Interviewer: What surface does the binder cover?

Designer: A mostly helical face of a Nematocida sulfhydryl oxidase, along with adjoining loops. It mixes charged side chains with exposed aromatic ones. All structures and binding effects here are computed, not measured.

Interviewer: The target sequence is MNIFSQGKEKPGLSQKEKAEVGRSTWNLLHAIARRYPDTPSKKEQKAVYDLFESLHILYPCKPCASSISAFKKSNLLRAQNRSSLIFSFCEFHNWINIKLNKPRIDCTAFTEAELNPGITHSHSKFISTIKTRIISIIHQIKSIL

The starting antibody Fv is VH: QVQLQQSGAELVRPGTSVKISCKASGYIFRPFGMGWVKQRPGHGLEWIGDIIPLLGKPNYNEKFKGKATLTADTSSSTAYMQLSSLTSEDSAVYFCATESFRSEYWGQGTTLTVSS VL: DIQMTQSSSSFSVSLGDRTTITCKASEDIYYALAWFQQKPGNAPRLLISGASNLQTGVPSRFSGSGSGKDYTLSITSLQTEDVATYYCQQTFSKPFTFGGGTKLEIK

A model of the two together, with the target as the first chain:
């Protein structure tokens, strides 16, 4: 008779699983904020708070879920416009990174960049990559001839 | 130190326009909203609208559409509110206020008196 | 528009006592509520944001609570400098409407 299995809870996520879920969660949150309307409806604003309520309940890491709840109830979660949501999610990410001894980001600078992307290094790098591929193709053609 | 410095008191005639300025210092002006508030005795505080200087598109309380025009000049860190077709109902103190989620800083107020 | 109602226009309270000021929203505002103090001739001063977050430099005798539609500003150990008008403001949905104000007086 096995008597030591009484009251066992399921194992939590492995360290690798936590990292993957965390990265995916951040990617989703920042994508949501980047595309959030500049003048959101009440329904869209409610949806942000409902998202964090659902994450608080369902997130597969209890300490992480507590952090989500605290953030939702704090002045840090602001969904009244895109600028506020970008900044809020950046500050939340920083708060978590500090707890994890990771570098912090200047969220004011980050918000400004997200609002006005303009011509960036990523854009320049993309154009440069296309030019390099065209030049390589031309070079291959010349070497055959 | 964040500071919002508003332009001085205005005494104007009905039917004219006025432009109130709000110069920000010690505050990152471009990415965050600047709101405007009207205060009259007996009417409390009324939110007029806001503008995010980087985006340049204002949002208005419906009550103030056609009355107020909000603009911002990012090079001078100055927000502006123009009030048009002035009547005695526009006599009030007008405030600018930051809409940063960490803190909210208010200008000193600009008294507008519309008098015949 | 979300209507904000402060049920009492004024209170008279003794020094050192506790008082509460209530603010009711016409719909859920999800903790997006600010409390302001205003003295005559001055701009409003932010006391509390996000329903309960005490601002830097505001005395600890001030506190905020509430959820949904119903929010409360509490002042303990009332001081003479607390004589002012107090406003709530919802910051959930534009236009960011204010309550009508509550004037606090000392007996």
């Amino acid at each position: 008779m096995n008597i030591f299995s009484q009251g066992k809870e399921k194992p939590g996520l492995s360290q690798k699983e936590k990292a993957e879920v965390g990265r995916s969660t951040w990617n989703l949150l920042h994508a949501i904020a980047r595309r959030y309307p500049d003048t959101p409806s009440k329904k869209e604003q409610k949806a942000v708070y409902d998202l964090f309520e659902s994450l608080h309940i369902l997130y597969p890491c209890k300490p992480c879920a507590s952090s989500i709840s605290a953030f939702k109830k704090s002045n840090l979660l602001r969904a009244q416009n895109r600028s506020s949501l970008i900044f809020s999610f950046c500050e939340f990410h920083n708060w978590i990174n500090i707890k994890l001894n990771k570098p912090r980001i200047d969220c004011t600078a980050f918000t400004e960049a997200e609002l006005n992307p303009g011509i960036t290094h990523s854009h320049s790098k993309f154009i440069s990559t296309i030019k390099t591929r065209i030049i390589s193709i031309i070079h291959q053609i010349k070497s055959i001839l | 130190q964040v500071q919002l410095q508003q332009s001085g008191a205005e005494l104007v005639r009905p039917g004219t326009s006025v432009k109130i300025s709000c110069k920000a210092s010690g505050y990152i002006f471009r990415p965050f909203g600047m709101g405007w508030v009207k205060q009259r005795p007996g009417h409390g505080l009324e939110w007029i609208g806001d503008i995010i200087p980087l985006l340049g598109k204002p949002n208005y309380n419906e009550k103030f559409k056609g009355k107020a025009t909000l603009t911002a000049d990012t090079s001078s860190s100055t927000a502006y509110m123009q009030l048009s077709s002035l009547t005695s109902e526009d006599s009030a103190v007008y405030f600018c206020a930051t809409e940063s989620f960490r803190s909210e800083y208010w200008g000193q107020g600009t008294t507008l008196t519309v008098s015949s | 528009d979300i209507q904000m109602t402060q049920s009492s226009s004024s209170f008279s309270v003794s020094l050192g006592d506790r008082t509460t000021i209530t603010c009711k929203a016409s719909e859920d505002i999800y903790y997006a509520l600010a409390w302001f103090q205003q003295k005559p001739g001055n701009a409003p001063r932010l006391l509390i944001s996000g329903a309960s977050n005490l601002q830097t430099g505001v005395p600890s005798r001030f506190s905020g609570s509430g959820s949904g539609k119903d929010y409360t500003l509490s002042i303990t150990s009332l001081q003479t400098e607390d004589v002012a008008t107090y406003y709530c403001q919802q910051t959930f949905s534009k236009p960011f409407t204010f309550g009508g104000g509550t004037k606090l007086e000392i007996k």

How do we name residues?

Designer: H: and L: mark the heavy and light chains, each numbered sequentially. Residues without a prefix are the target's.

Interviewer: Say whether H:P31N with H:F101Q raises predicted binding.

Designer: It doesn't; it lowers it sharply. In the parent, H:Pro31 lies against Glu112 and its backbone hydrogen-bonds to Ser83, while H:Phe101 rests on Leu76, Phe87 and Glu91. Polar amides may suit these spots poorly, but the candidate has no reliable pose to inspect.

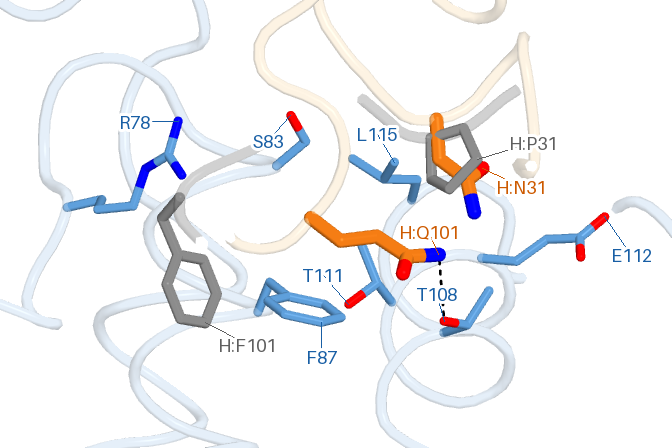
H:P31N and H:F101Q near Ser83, Phe87 and Glu112, with old side chains gray, new ones orange and target residues blue. Dashes in these pictures mark polar contacts in a single prediction; only those that persist from model to model count as bonds in the text.

Interviewer: Do H:R102M and L:T91I tend to improve or spoil binding?

Designer: They are predicted to spoil it badly. H:Arg102 forms a salt bridge with Glu91, which methionine cannot do, and L:Thr91 only grazes Gln80. Losing the charge is a plausible cause, though the new contacts are uncertain.

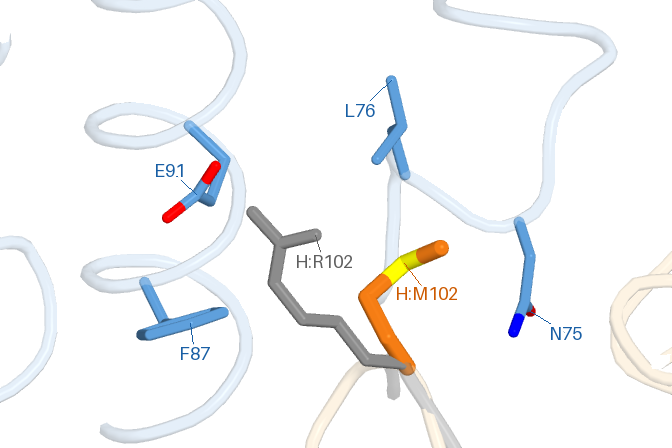
H:R102M beside Leu76, Phe87 and Glu91.

Interviewer: Would H:P31T with L:Y30F be preferred over the parent?

Designer: No, the parent is predicted to bind far better. L:Tyr30 lies against Lys46 and Tyr49; phenylalanine keeps its ring but drops the hydroxyl. With H:Pro31 also replaced and no dependable pose, I can't separate the effects.

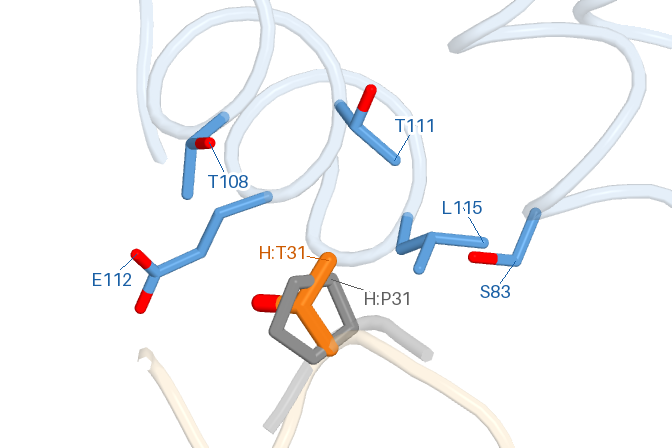
H:P31T near Ser83, Thr108 and Glu112.

Interviewer: Does combining H:L54I, L:F92L and L:S93W enhance affinity?

Designer: No, predicted affinity is greatly diminished. H:Leu54 touches Leu115 and Asn116, L:Phe92 covers Gln45, Lys46 and Tyr49, and L:Ser93 meets Lys42. The pose becomes uncertain, perhaps from altered branching, a lost ring or added bulk.

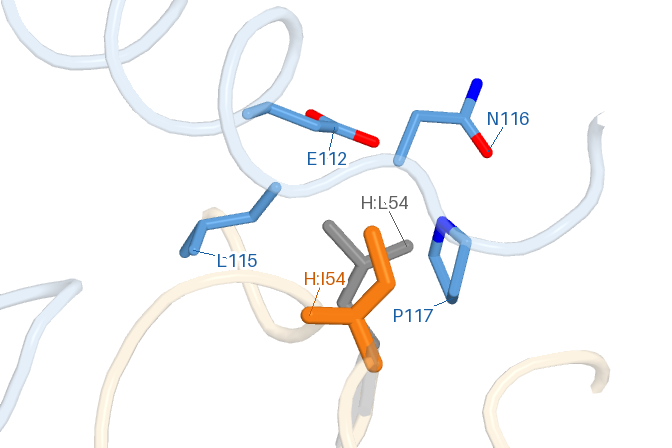
H:L54I beside Glu112, Leu115 and Asn116.

Interviewer: Say whether H:L54P, L:Y30S and L:K94T raise binding.

Designer: They don't; the prediction falls steeply, with no clear placement. Proline and serine offer less surface to Leu115 and Tyr49, which may matter. L:Lys94 only brushes Gln80 and Asn81 in the parent.

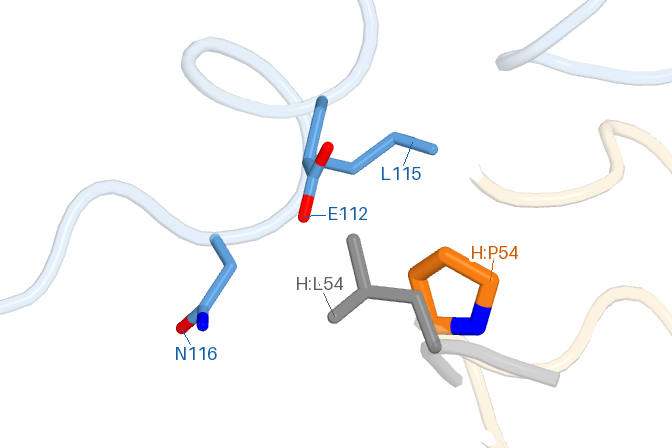
H:L54P laid onto the parent's pose, near Leu115 and Asn116.

Interviewer: Do H:L55A, H:R102S, L:G50S and L:F92K improve or spoil it?

Designer: They spoil predicted binding severely. They shorten the side chain against Asp38, remove the partner of Glu91 and put a positive charge where L:Phe92 meets Lys46. L:Gly50 scarcely reaches Lys73 and Asn75. No trustworthy pose shows which change matters.

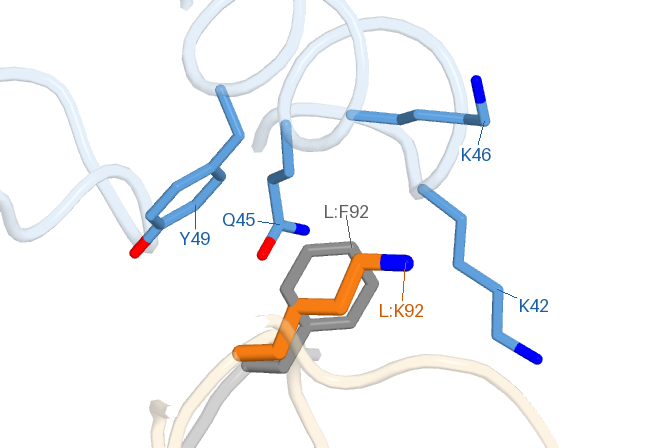
L:F92K laid onto the parent's pose, near Lys46 and Tyr49.

Interviewer: Would H:L55K, H:F101M, L:Y31L and L:N53Y together be preferred?

Designer: No, the prediction strongly favors the parent. The rings against Phe87 and Lys73 go, and tyrosine adds bulk at a glancing contact with Ser74 and Asn75. Lysine could pair with Asp38, but no settled pose supports that.

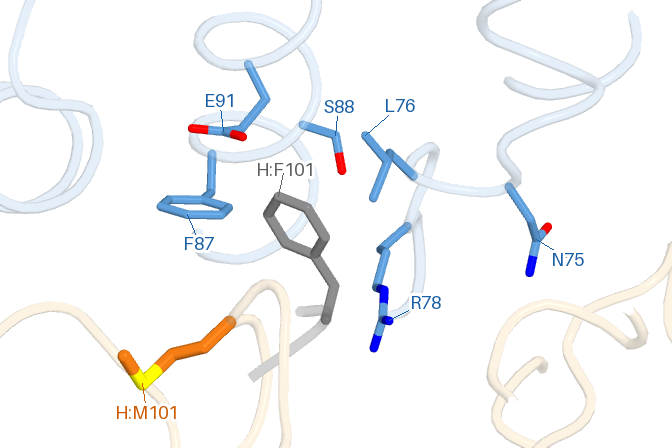
H:F101M near Leu76, Phe87 and Glu91.

Interviewer: Does a candidate with H:L55S, H:F101L, L:Y30R and L:T91S show enhanced affinity?

Designer: No, it is expected to be much weaker. Three side chains shrink, near Asp38, Phe87 and Gln80, and arginine replaces the ring beside Lys46. Repulsion is possible there, but the pose is unresolved.

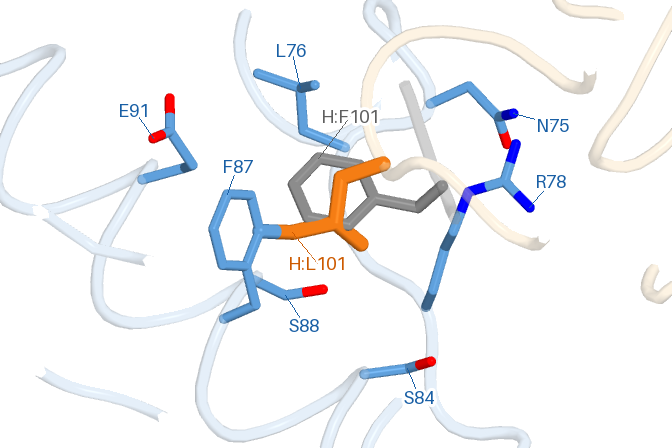
H:F101L near Leu76, Arg78 and Phe87.

Interviewer: Say whether H:L55K, L:S49Q and L:S93Q raise binding.

Designer: They don't; modelled binding drops heavily, without a credible pose. Longer glutamines might crowd Asn75 and Lys42, which the serines touch. Again, offering Asp38 a lysine isn't enough.

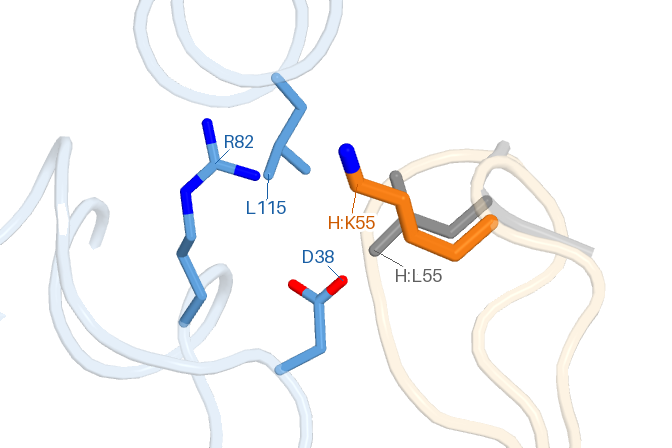
H:L55K near Asp38, Arg82 and Leu115.

Interviewer: Do H:P31I, H:G33A, H:E99D and L:K94Y improve or spoil binding?

Designer: They are predicted to improve it, so this becomes the parent. H:Ile31 keeps the Ser83 backbone bond and the Glu112 contact, adding Thr108 and Thr111, whose methyl groups suit a nonpolar neighbor. H:Asp99 forms a salt bridge with Arg78, where glutamate had no steady partner. L:Tyr94 rests on Gln80 and hydrogen-bonds to Asn81. H:Ala33, like the glycine, makes no lasting contact. These gains may outweigh the lost contacts of H:Phe32 with Thr108 and H:Leu55 with Asp38, but no edit earns sole credit.

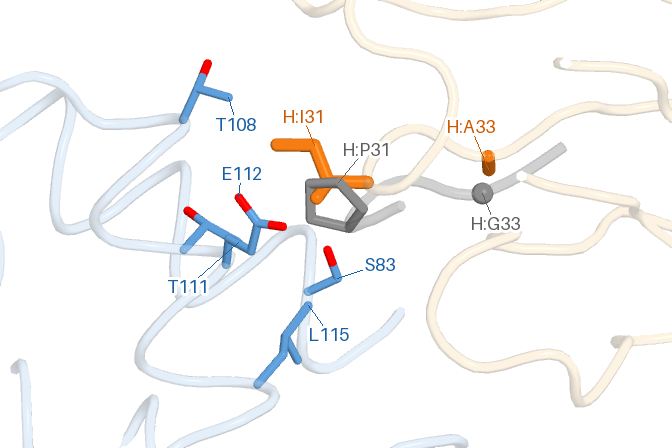
H:P31I and H:G33A near Ser83, Thr108, Thr111 and Glu112.

Interviewer: Would H:I28T, H:E104F and L:A32P be preferred over that parent?

Designer: Yes, this candidate is predicted to bind better, and all three carry forward. L:Pro32 reaches Tyr49, which alanine did not steadily touch; proline often packs well against aromatic rings. H:Thr28 keeps the Thr108 contact, and neither residue at H:104 engages the target. Elsewhere H:Asp99 gains a bond to Gln80 while some light-chain contacts fade, so the explanation is only partial.

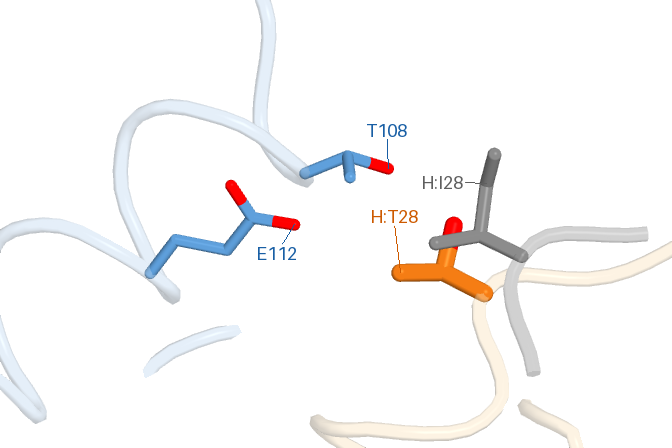
H:I28T near Thr108 and Glu112.

Interviewer: Do H:F101G, L:Y31W and L:S93D enhance affinity?

Designer: No, predicted affinity is comparable, and the parent stays. Glycine gives up the ring's broad packing around Leu76 and Phe87, plus a backbone bond to Arg78. L:Trp31 trades a hydrogen bond to Lys72 for contact with Leu77, and L:Asp93 adds a bond to the Lys42 backbone. Gains may offset losses, but H:Phe101 appears dispensable here, which cautions against blaming it for earlier drops.

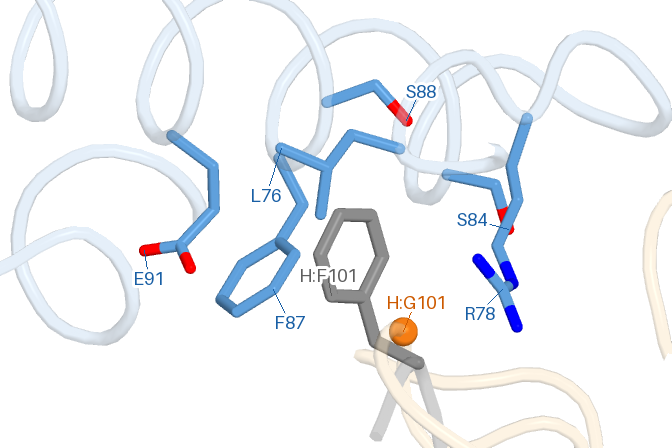
H:F101G near Leu76, Arg78, Phe87 and Glu91.

Interviewer: Say whether H:L55Y with L:P32R raises binding.

Designer: It does in the prediction, giving a new parent. L:Arg32 keeps the Tyr49 contact and hydrogen-bonds to the backbone of Lys72, Lys73, Ser74 and Leu77. Arginine's several donors suit a cluster of carbonyl oxygens, even among lysines. H:Tyr55 gives up leucine's contact with Leu115, but still lies against Asp38 and now hydrogen-bonds to it. Either edit, or both, could explain the gain.

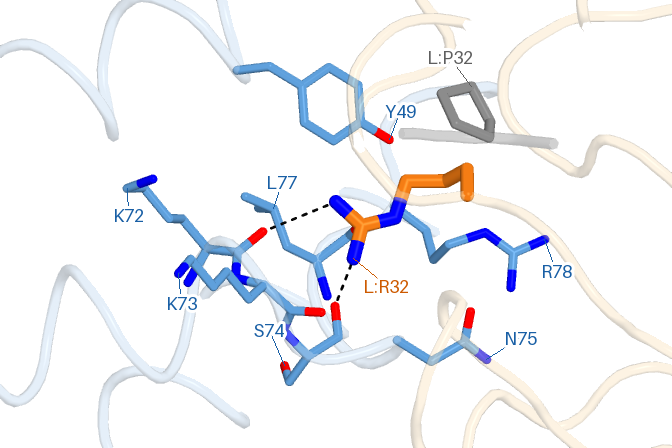
L:P32R beside Tyr49, Lys72, Lys73, Ser74 and Leu77.

Interviewer: Do H:F32M, H:I52L and L:Y94Q improve or spoil it?

Designer: They spoil predicted binding markedly. H:Phe32 packs against Phe87, L:Tyr94 engages Gln80 and Asn81, and H:Ile52 skims Asn81 and Ser83. None of their replacements holds a steady contact, and H:Tyr55 switches its bond from Asp38 to Arg82. Losing the two rings probably contributes.

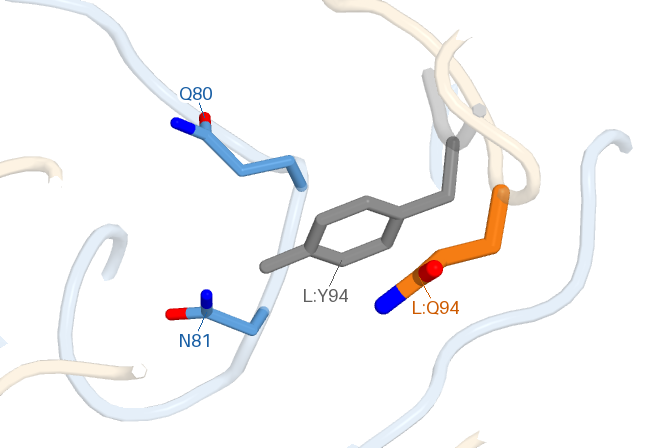
L:Y94Q beside Gln80 and Asn81.

Interviewer: Which design is best overall?

Designer: The last parent, with a confidently modelled interface and far better predicted binding than the start. It carries H:I28T, H:P31I, H:G33A, H:L55Y, H:E99D, H:E104F, L:A32R (by way of proline) and L:K94Y.

Its sequence is VH: QVQLQQSGAELVRPGTSVKISCKASGYTFRIFAMGWVKQRPGHGLEWIGDIIPLYGKPNYNEKFKGKATLTADTSSSTAYMQLSSLTSEDSAVYFCATDSFRSFYWGQGTTLTVSS VL: DIQMTQSSSSFSVSLGDRTTITCKASEDIYYRLAWFQQKPGNAPRLLISGASNLQTGVPSRFSGSGSGKDYTLSITSLQTEDVATYYCQQTFSYPFTFGGGTKLEIK

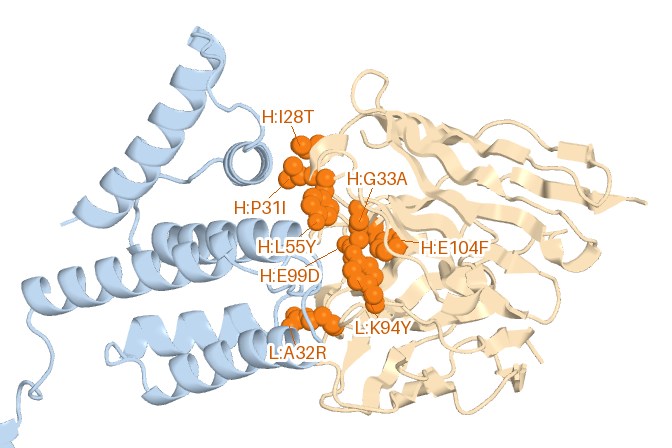
The final complex, with the target pale blue, the binder pale orange and side chains differing from the start as orange spheres.

Interviewer: What does this target want from a binder?

Designer: The predictions favor arginine at L:32 for the backbone from Lys72 to Leu77, aspartate at H:99 for Arg78, and isoleucine at H:31 against Thr108 and Thr111. They favor tyrosines that both pack and hydrogen-bond, at H:55 for Asp38 and L:94 for Gln80 and Asn81. The design also retains salt bridges from H:Arg30 to Glu112, H:Arg102 to Glu91, and L:Glu27 to Lys42 and Lys46.

Because every edit comes with others, the cautions are tentative. The predictions disfavor removing the rings of H:Phe32, L:Tyr30, L:Phe92 and L:Tyr94, neutralizing H:Arg102, replacing H:Leu54, or placing small polar residues at H:31.